Scientist: A helical phenylalanine, next to a proline and near a strand, marks this site on fluoroacetyl-CoA thioesterase from Bacillota. The target sequence is: MDFNNIVPGITFEREYIVEETDTAAVFGNDNVPVFASPRLLSWIEGTAIGAVKPFLPEGWETVGTSFEFKHMAATPVGMKVRIVVELTEVNGKLLTFQIKGYDEVDKICEGTHGRAIIDLQKFMSRVSSKAKG

The starting minibinder, 87 residues long, is: GRVVNPGEDPSAKPKSPLDYLKQYMVEWLKQSYFGKGEPLPLDENSPEYKEFLRRLAAAKTRAEARRVFQEYYQLLVAELARRRAAQ

Co-folded model of the target and the binder:
Amino acid sequence: MDFNNIVPGITFEREYIVEETDTAAVFGNDNVPVFASPRLLSWIEGTAIGAVKPFLPEGWETVGTSFEFKHMAATPVGMKVRIVVELTEVNGKLLTFQIKGYDEVDKICEGTHGRAIIDLQKFMSRVSSKAKG
Amino acid sequence: GRVVNPGEDPSAKPKSPLDYLKQYMVEWLKQSYFGKGEPLPLDENSPEYKEFLRRLAAAKTRAEARRVFQEYYQLLVAELARRRAAQ
Repeated sequence: MDFNNIVPGITFEREYIVEETDTAAVFGNDNVPVFASPRLLSWIEGTAIGAVKPFLPEGWETVGTSFEFKHMAATPVGMKVRIVVELTEVNGKLLTFQIKGYDEVDKICEGTHGRAIIDLQKFMSRVSSKAKG
Repeated sequence: GRVVNPGEDPSAKPKSPLDYLKQYMVEWLKQSYFGKGEPLPLDENSPEYKEFLRRLAAAKTRAEARRVFQEYYQLLVAELARRRAAQ
């Protein structure tokens, strides 16, 4: 339970390439073959997960608690997307990230993303208890 | 969409979970910043970086690897702070 190095200021980024399976057409918006917001959300989450991964002890993870962001430009298949997250607030086990995203032409998103540091075994025990109820 | 990182190279030899973590830690340092857009002052030619790599390679557990990583990370953060104070 040593999270002392998970402090505001940590900034991390990842690049992704938009593929056919990442489009709104695949997410049920059949005639819109551009980068989908649900996929953007998953890439933001993955980038934030990666940002703290090397600092987490064995048996500990983060889980998403909130998203507040705008997806403000369309990106075609084949274009690179860069996701940048900055840890801006730590309140116990609650983490707040500022997020920004860019394709090769525009800034395509910005907002915030919340995550909670969890003991995986305890977390899964509570989830399993719910299934019995 | 695919993430470009060492753990996604299908031509790489099979590696243990500890080896994948070590690779991720090295790549993480190249993709990290601290504060407003300033990258960590990673110098791949420095004796400090070479010692980090040696200690990381020698780590036998995830806890050892994490300690080695966190110590080097703190060296980089401290160096960044020194550079800012010297401006």

How do they meet?

Colleague: Every structure and outcome here is computed, with no measurement behind it. The binder's first and third helices lie against target Pro54 and Phe55, while its short strand pairs with target Gly9 and Thr11. Each candidate carries substitutions in the binder and is compared with the reference, the best design so far.

Scientist: Does S32R with F34L leave binding intact?

Colleague: No, the pair is predicted to impair it. In the reference, binder Ser32 grazes target Thr11 and Phe12, and binder Phe34 rests on target Val7, Gly9 and Ile10. The candidate cannot be placed reliably, so its contacts cannot tell us which substitution is responsible.

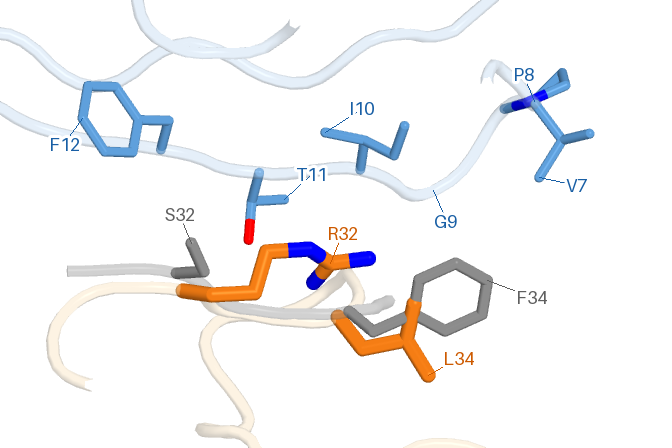
S32R and F34L near target Val7 through Phe12, with old side chains gray, new ones orange and target residues blue. The close-ups each come from a single predicted structure, whose polar contacts are dashed; only those that persist from model to model count as bonds in the text.

Scientist: How would you describe the impact of S32V, Y33K and F34L together?

Colleague: Strongly positive, the prediction says, and this becomes the reference. Binder Val32 brushes target Ile10 and Thr11. Binder Lys33 keeps the backbone hydrogen bond to target Thr11 but gives up the tyrosine's packing and its bond to target Glu13, while binder Leu34 rests on target Ile10 alone. Elsewhere, binder Tyr24 gains target Phe12, but other contacts disappear. The contacts don't readily explain so large a gain, and no single substitution can take the credit.

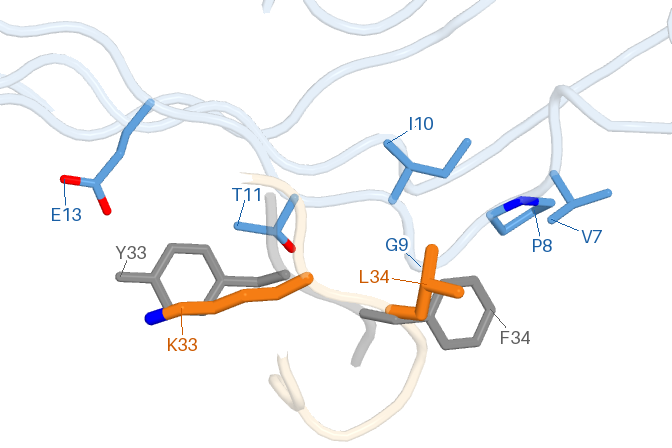
Y33K and F34L beside target Val7, Gly9, Ile10, Thr11 and Glu13.

Scientist: After Q31L and F69Y, does the binder hold the target more or less avidly?

Colleague: Far less avidly, by prediction. Binder Gln31 lies against target Phe12, and binder Phe69 against target Pro54 and Phe55. The candidate has no dependable placement, though an added hydroxyl might be hard to accommodate on that nonpolar patch.

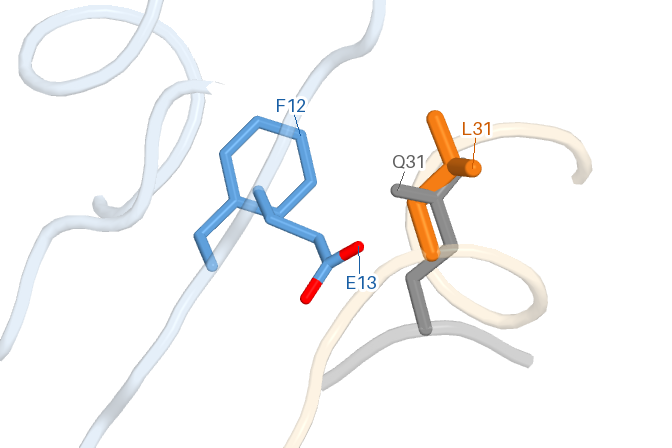
Q31L beside target Phe12 and Glu13.

Scientist: What's the verdict on V3Y, K33D and G35L?

Colleague: Unfavourable, with much weaker predicted binding. Binder Val3 touches target Tyr16, while binder Lys33 and Gly35 pair through their backbones with target Thr11 and Gly9. The new contacts are uncertain. Aspartate generally suits strands poorly and leucine lacks glycine's backbone freedom, so the pairing may suffer.

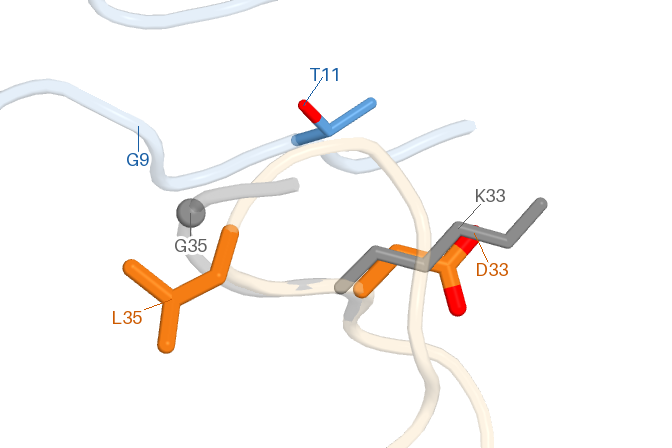
K33D and G35L beside target Gly9 and Thr11.

Scientist: Does V4R with V32N leave binding intact?

Colleague: No, modelled binding is badly impaired. In the reference, binder Val4 makes a backbone hydrogen bond with target Glu15 and leans on target Ile17, while binder Val32 only skims the target strand. Both become polar, but with no trustworthy arrangement for the candidate, the cause stays open.

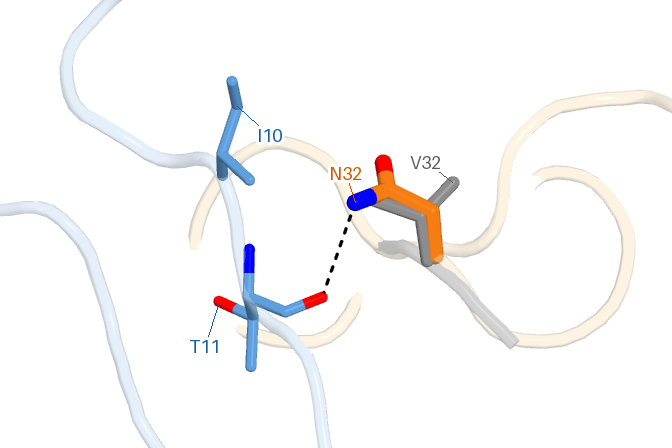
V32N beside target Ile10 and Thr11.

Scientist: How would you describe the impact of G1Y?

Colleague: Negative, most likely, going by the prediction. Binder Gly1 hydrogen-bonds through its backbone to target Asp22, whereas the tyrosine lies against target Trp43. The aromatic contact may not repay the lost bond.

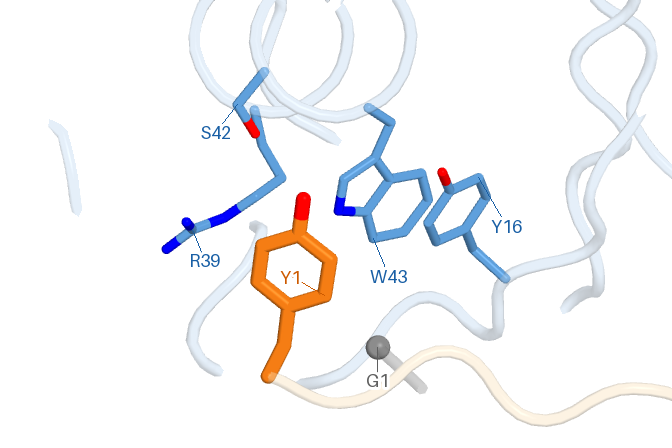
G1Y near target Tyr16, Arg39, Ser42 and Trp43, with the old binder laid onto the new pose.

Scientist: After Y24V, does it bind more or less avidly?

Colleague: Less avidly, as modelled. Binder Tyr24, on the first helix, spans target Phe12, Gly50, Lys53 and Pro54 and hydrogen-bonds to the Gly50 backbone. Valine reaches only Lys53 and Pro54. Nearby binder residues pick up contacts, but these apparently cannot replace the ring's reach and its hydroxyl.

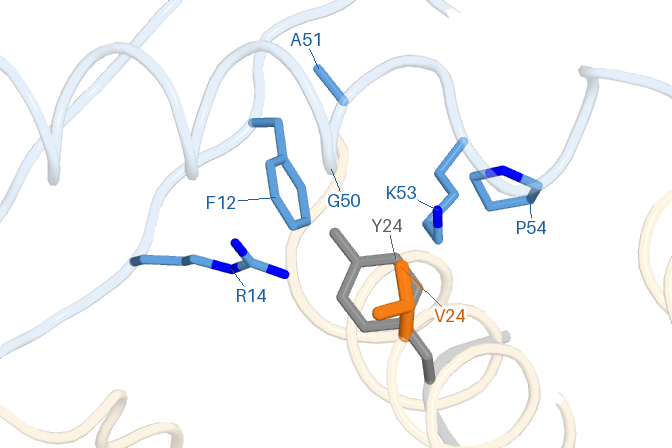
Y24V among target Phe12, Arg14, Gly50, Lys53 and Pro54.

Scientist: What's the verdict on V4Y?

Colleague: Neutral. Predicted binding is about the same, and the reference stays. The valine's backbone bond to target Glu15 and its packing against target Ile17 give way to glancing contact with target Arg14 and Glu15, which suggests those loop contacts contribute little.

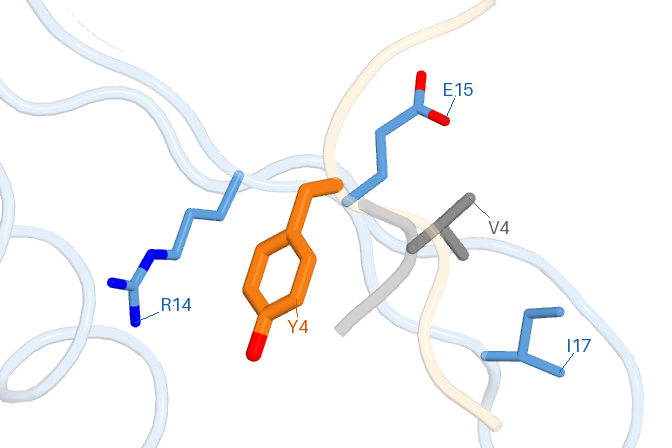
V4Y near target Arg14, Glu15 and Ile17.

Scientist: Does L34I with F69L leave binding intact?

Colleague: No, it is expected to weaken. Binder Ile34 only grazes target Ile10, where leucine sits snugly. Binder Leu69 still meets target Pro54 and Phe55, but contacts shift along the third helix, and binder Arg62 loses a salt bridge to target Glu58. Both substitutions stay hydrophobic, so shape probably matters at one position or both.

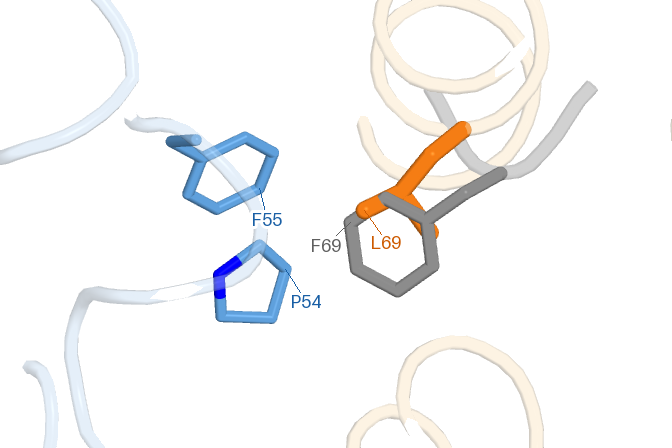
F69L beside target Pro54 and Phe55.

Scientist: How would you describe the impact of R2W with R66L?

Colleague: Positive in the prediction, and both are carried forward. Binder Arg2 skims the target, and Trp2 finds no lasting contact. On the third helix, binder Arg66 touches target Pro57, while Leu66 covers both Pro57 and Phe55, plausibly a better match for those nonpolar rings. Binder Met25 also gains target Pro54, and binder Arg62 bonds to the backbone of target Leu56.

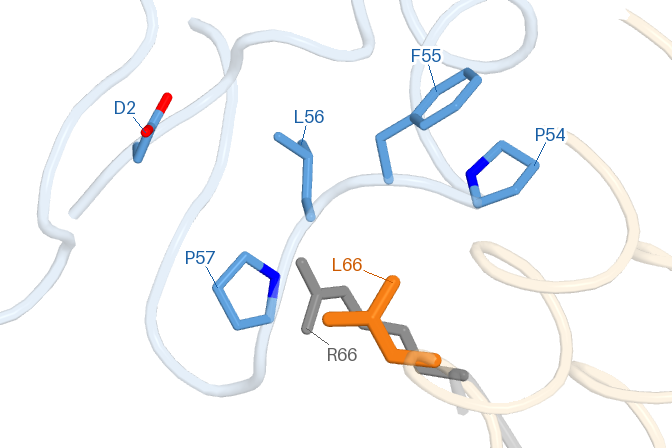
R66L near target Pro54, Phe55, Leu56 and Pro57.

Scientist: After L66R alone, does it bind more or less avidly?

Colleague: Much less avidly, by prediction. Arginine keeps target Pro57 but loses target Phe55, and the contacts just gained by binder Met25 and Arg62 vanish. Since binder Trp2 is still present, this isolates position 66 and points to leucine as the source of the previous gain.

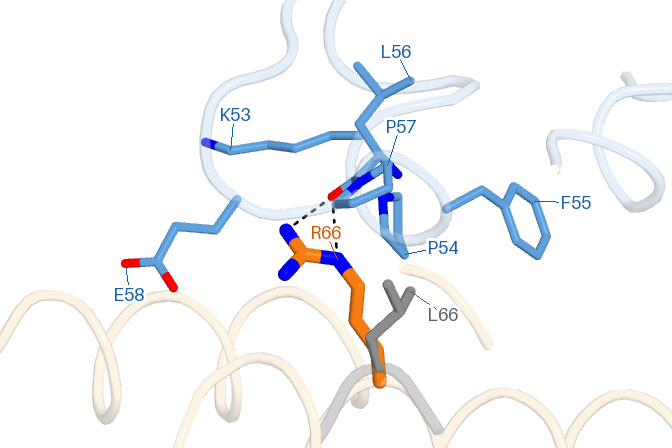
L66R beside target Lys53 through Glu58.

Scientist: What's the verdict on R62Q with F69W?

Colleague: Unfavourable, with far weaker computed binding. Binder Gln62 still touches target Glu58 but lacks arginine's bond to target Leu56. Binder Trp69 stays on target Pro54 and Phe55, yet binder Leu66 loses Phe55 and binder Met25 loses Pro54. Glutamine may be too short, tryptophan may crowd its neighbours, or both.

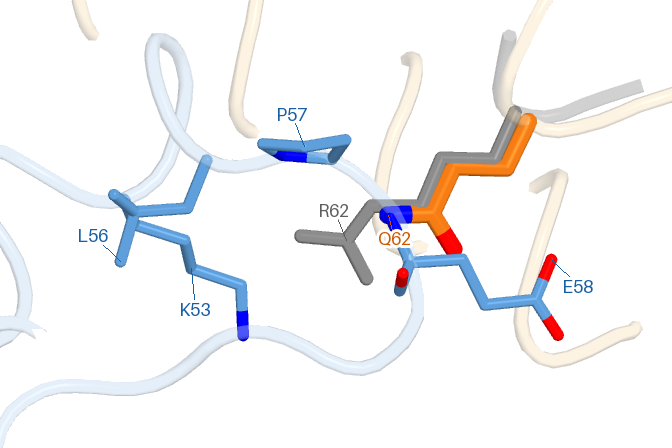
R62Q near target Lys53, Leu56, Pro57 and Glu58.

Scientist: Do Y24N, F69L and Q70L leave binding intact?

Colleague: No, they are predicted to impair it severely. Binder Gln70 only brushes target Asn5 and Phe55, but binder Tyr24 and Phe69 both press on target Pro54. Removing both rings may undermine that patch, although the candidate's placement is too uncertain to show it.

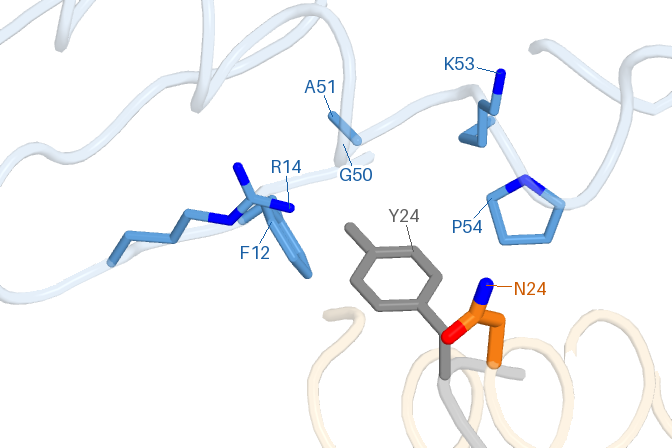
Y24N among target Phe12, Arg14, Gly50, Lys53 and Pro54.

Scientist: How would you describe the impact of W28M with K33L?

Colleague: Strongly negative, as modelled. Binder Trp28 nestles among target Phe12, Pro54 and Phe55 and hydrogen-bonds to the backbone of target Gly50 and Ala51, while binder Lys33 pairs with target Thr11. No reliable complex emerges. Methionine lacks both the broad ring and its NH donor, a plausible cause, but K33L may contribute.

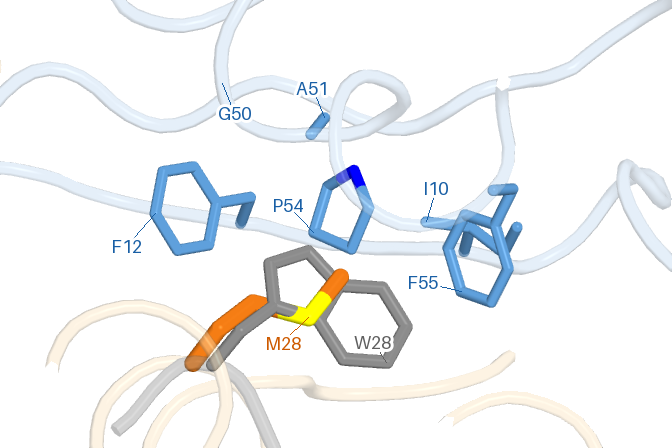
W28M among target Phe12, Gly50, Ala51, Pro54 and Phe55.

Scientist: After Y24F and R62V, does it bind more or less avidly?

Colleague: Far less avidly, the prediction suggests. Binder Phe24 keeps the tyrosine's packing but loses its hydrogen bonds to target Arg14 and Gly50. Binder Val62 touches target Glu58 without bonding to target Leu56, and binder Met25 and Leu66 lose packing too. The polar bonds seem to matter, though the two losses cannot be separated.

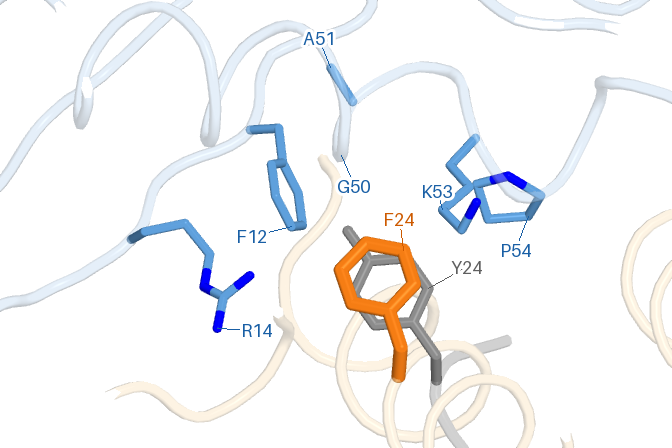
Y24F among target Phe12, Arg14, Gly50, Lys53 and Pro54.

Scientist: What's the verdict on W28Y with R62K?

Colleague: Unfavourable, with weaker binding expected. Binder Tyr28 occupies the tryptophan's site and keeps the bond to target Ala51, though not to target Gly50. Binder Lys62 retains the positive charge and touches target Glu58, but misses the backbone of target Leu56. Even conservative replacements appear to give up useful hydrogen-bond geometry.

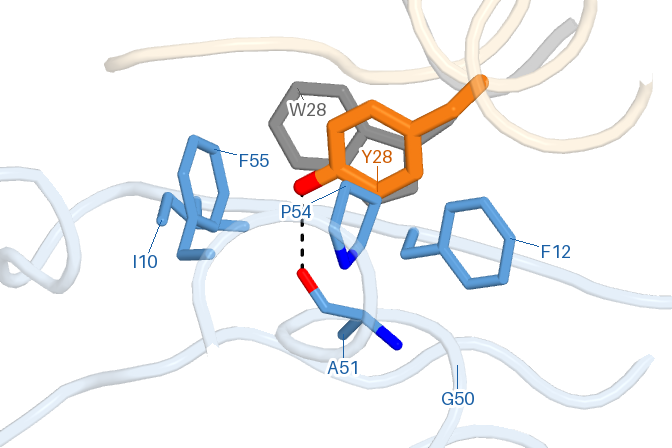
W28Y among target Phe12, Gly50, Ala51, Pro54 and Phe55.

Scientist: Does Q70I leave binding intact?

Colleague: Yes, and it is predicted to improve it, making this the reference. Where glutamine hardly reaches target Asn5 and Phe55, binder Ile70 settles against both. It probably extends the nonpolar face that binder Leu66, Phe69 and Tyr73 already present to that phenylalanine.

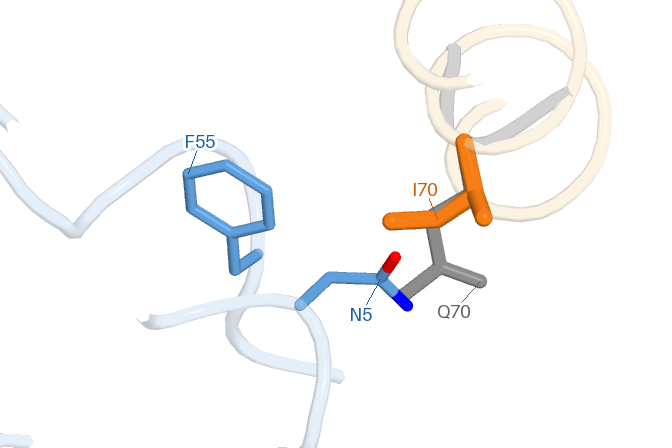
Q70I beside target Asn5 and Phe55.

Scientist: How would you describe the impact of W28V?

Colleague: Very negative, according to the prediction. Valine still touches target Phe12, Pro54 and Phe55, but its side chain cannot bond to the backbone of target Ala51. Binder Tyr24 also loses its bond to target Gly50, and binder Lys33 its pairing with target Thr11. A new salt bridge from binder Glu27 to target Arg14 doesn't compensate. The tryptophan seems to hold the surrounding interface in position.

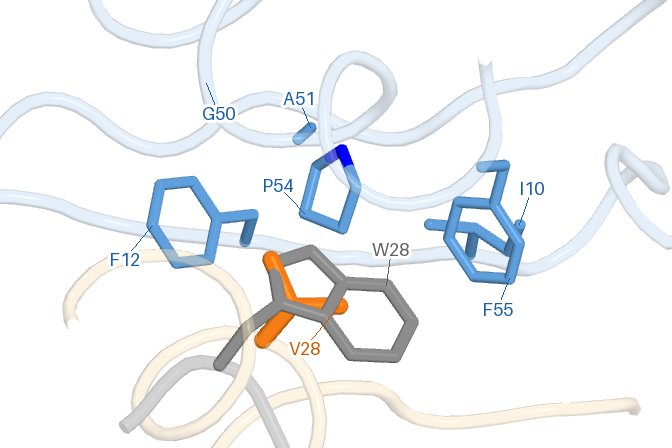
W28V among target Phe12, Gly50, Ala51, Pro54 and Phe55.

Scientist: After L34F and F69A, does it bind more or less avidly?

Colleague: Much less avidly, as computed. The reference has binder Leu34 on target Ile10 and binder Phe69 on target Pro54 and Phe55, while the candidate's contacts are unresolved. Alanine could leave a gap over those rings, but the larger side chain at 34 may also play a part.

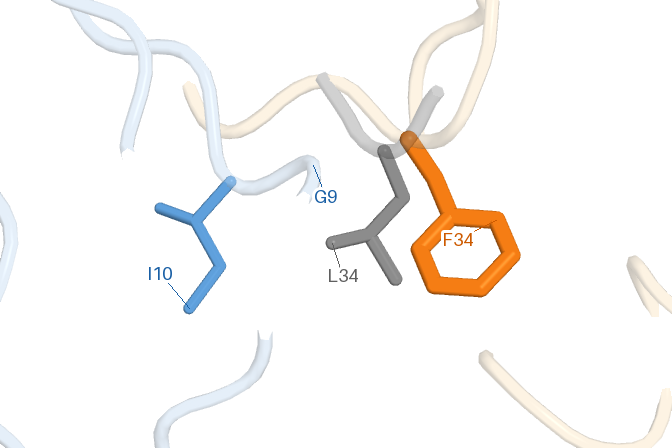
L34F beside target Gly9 and Ile10, with the candidate laid onto the earlier design's pose.

Scientist: Which design comes out best overall?

Colleague: The one carrying R2W, S32V, Y33K, F34L, R66L and Q70I. It is predicted to bind far better than the start, and its interface is modelled with confidence. Its sequence is: GWVVNPGEDPSAKPKSPLDYLKQYMVEWLKQVKLGKGEPLPLDENSPEYKEFLRRLAAAKTRAEALRVFIEYYQLLVAELARRRAAQ

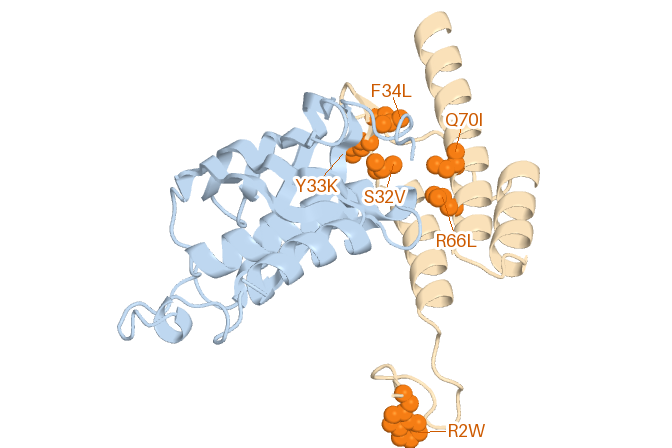
The whole final complex, with the target pale blue, the binder pale orange and side chains that differ from the start as orange spheres.

Scientist: So what does this target want from a binder?

Colleague: The predictions favour a hydrophobic surround for target Phe55, built from binder Leu66, Phe69, Ile70 and Tyr73. Single substitutions support leucine over arginine at 66 and isoleucine over glutamine at 70. On the first helix, they favour large aromatics that also donate hydrogen bonds: binder Tyr24 and Trp28 bridge target Phe12 and Pro54 while bonding to the target helix's backbone.

At the edges, the evidence comes from combined substitutions and is less direct. The favoured design keeps binder Arg62, which reaches both the backbone of target Leu56 and the charge of target Glu58. After binder Val32, its Lys33 and Gly35 pair with the target strand, and its Leu34 covers target Ile10.

The predictions argue against shrinking the aromatics at binder positions 24 and 28. More tentatively, they argue against replacing Arg62 or Phe69, or disturbing the strand pairing. Added bulk is no shortcut, since aromatics in the binder's N-terminal loop bring no evident gain.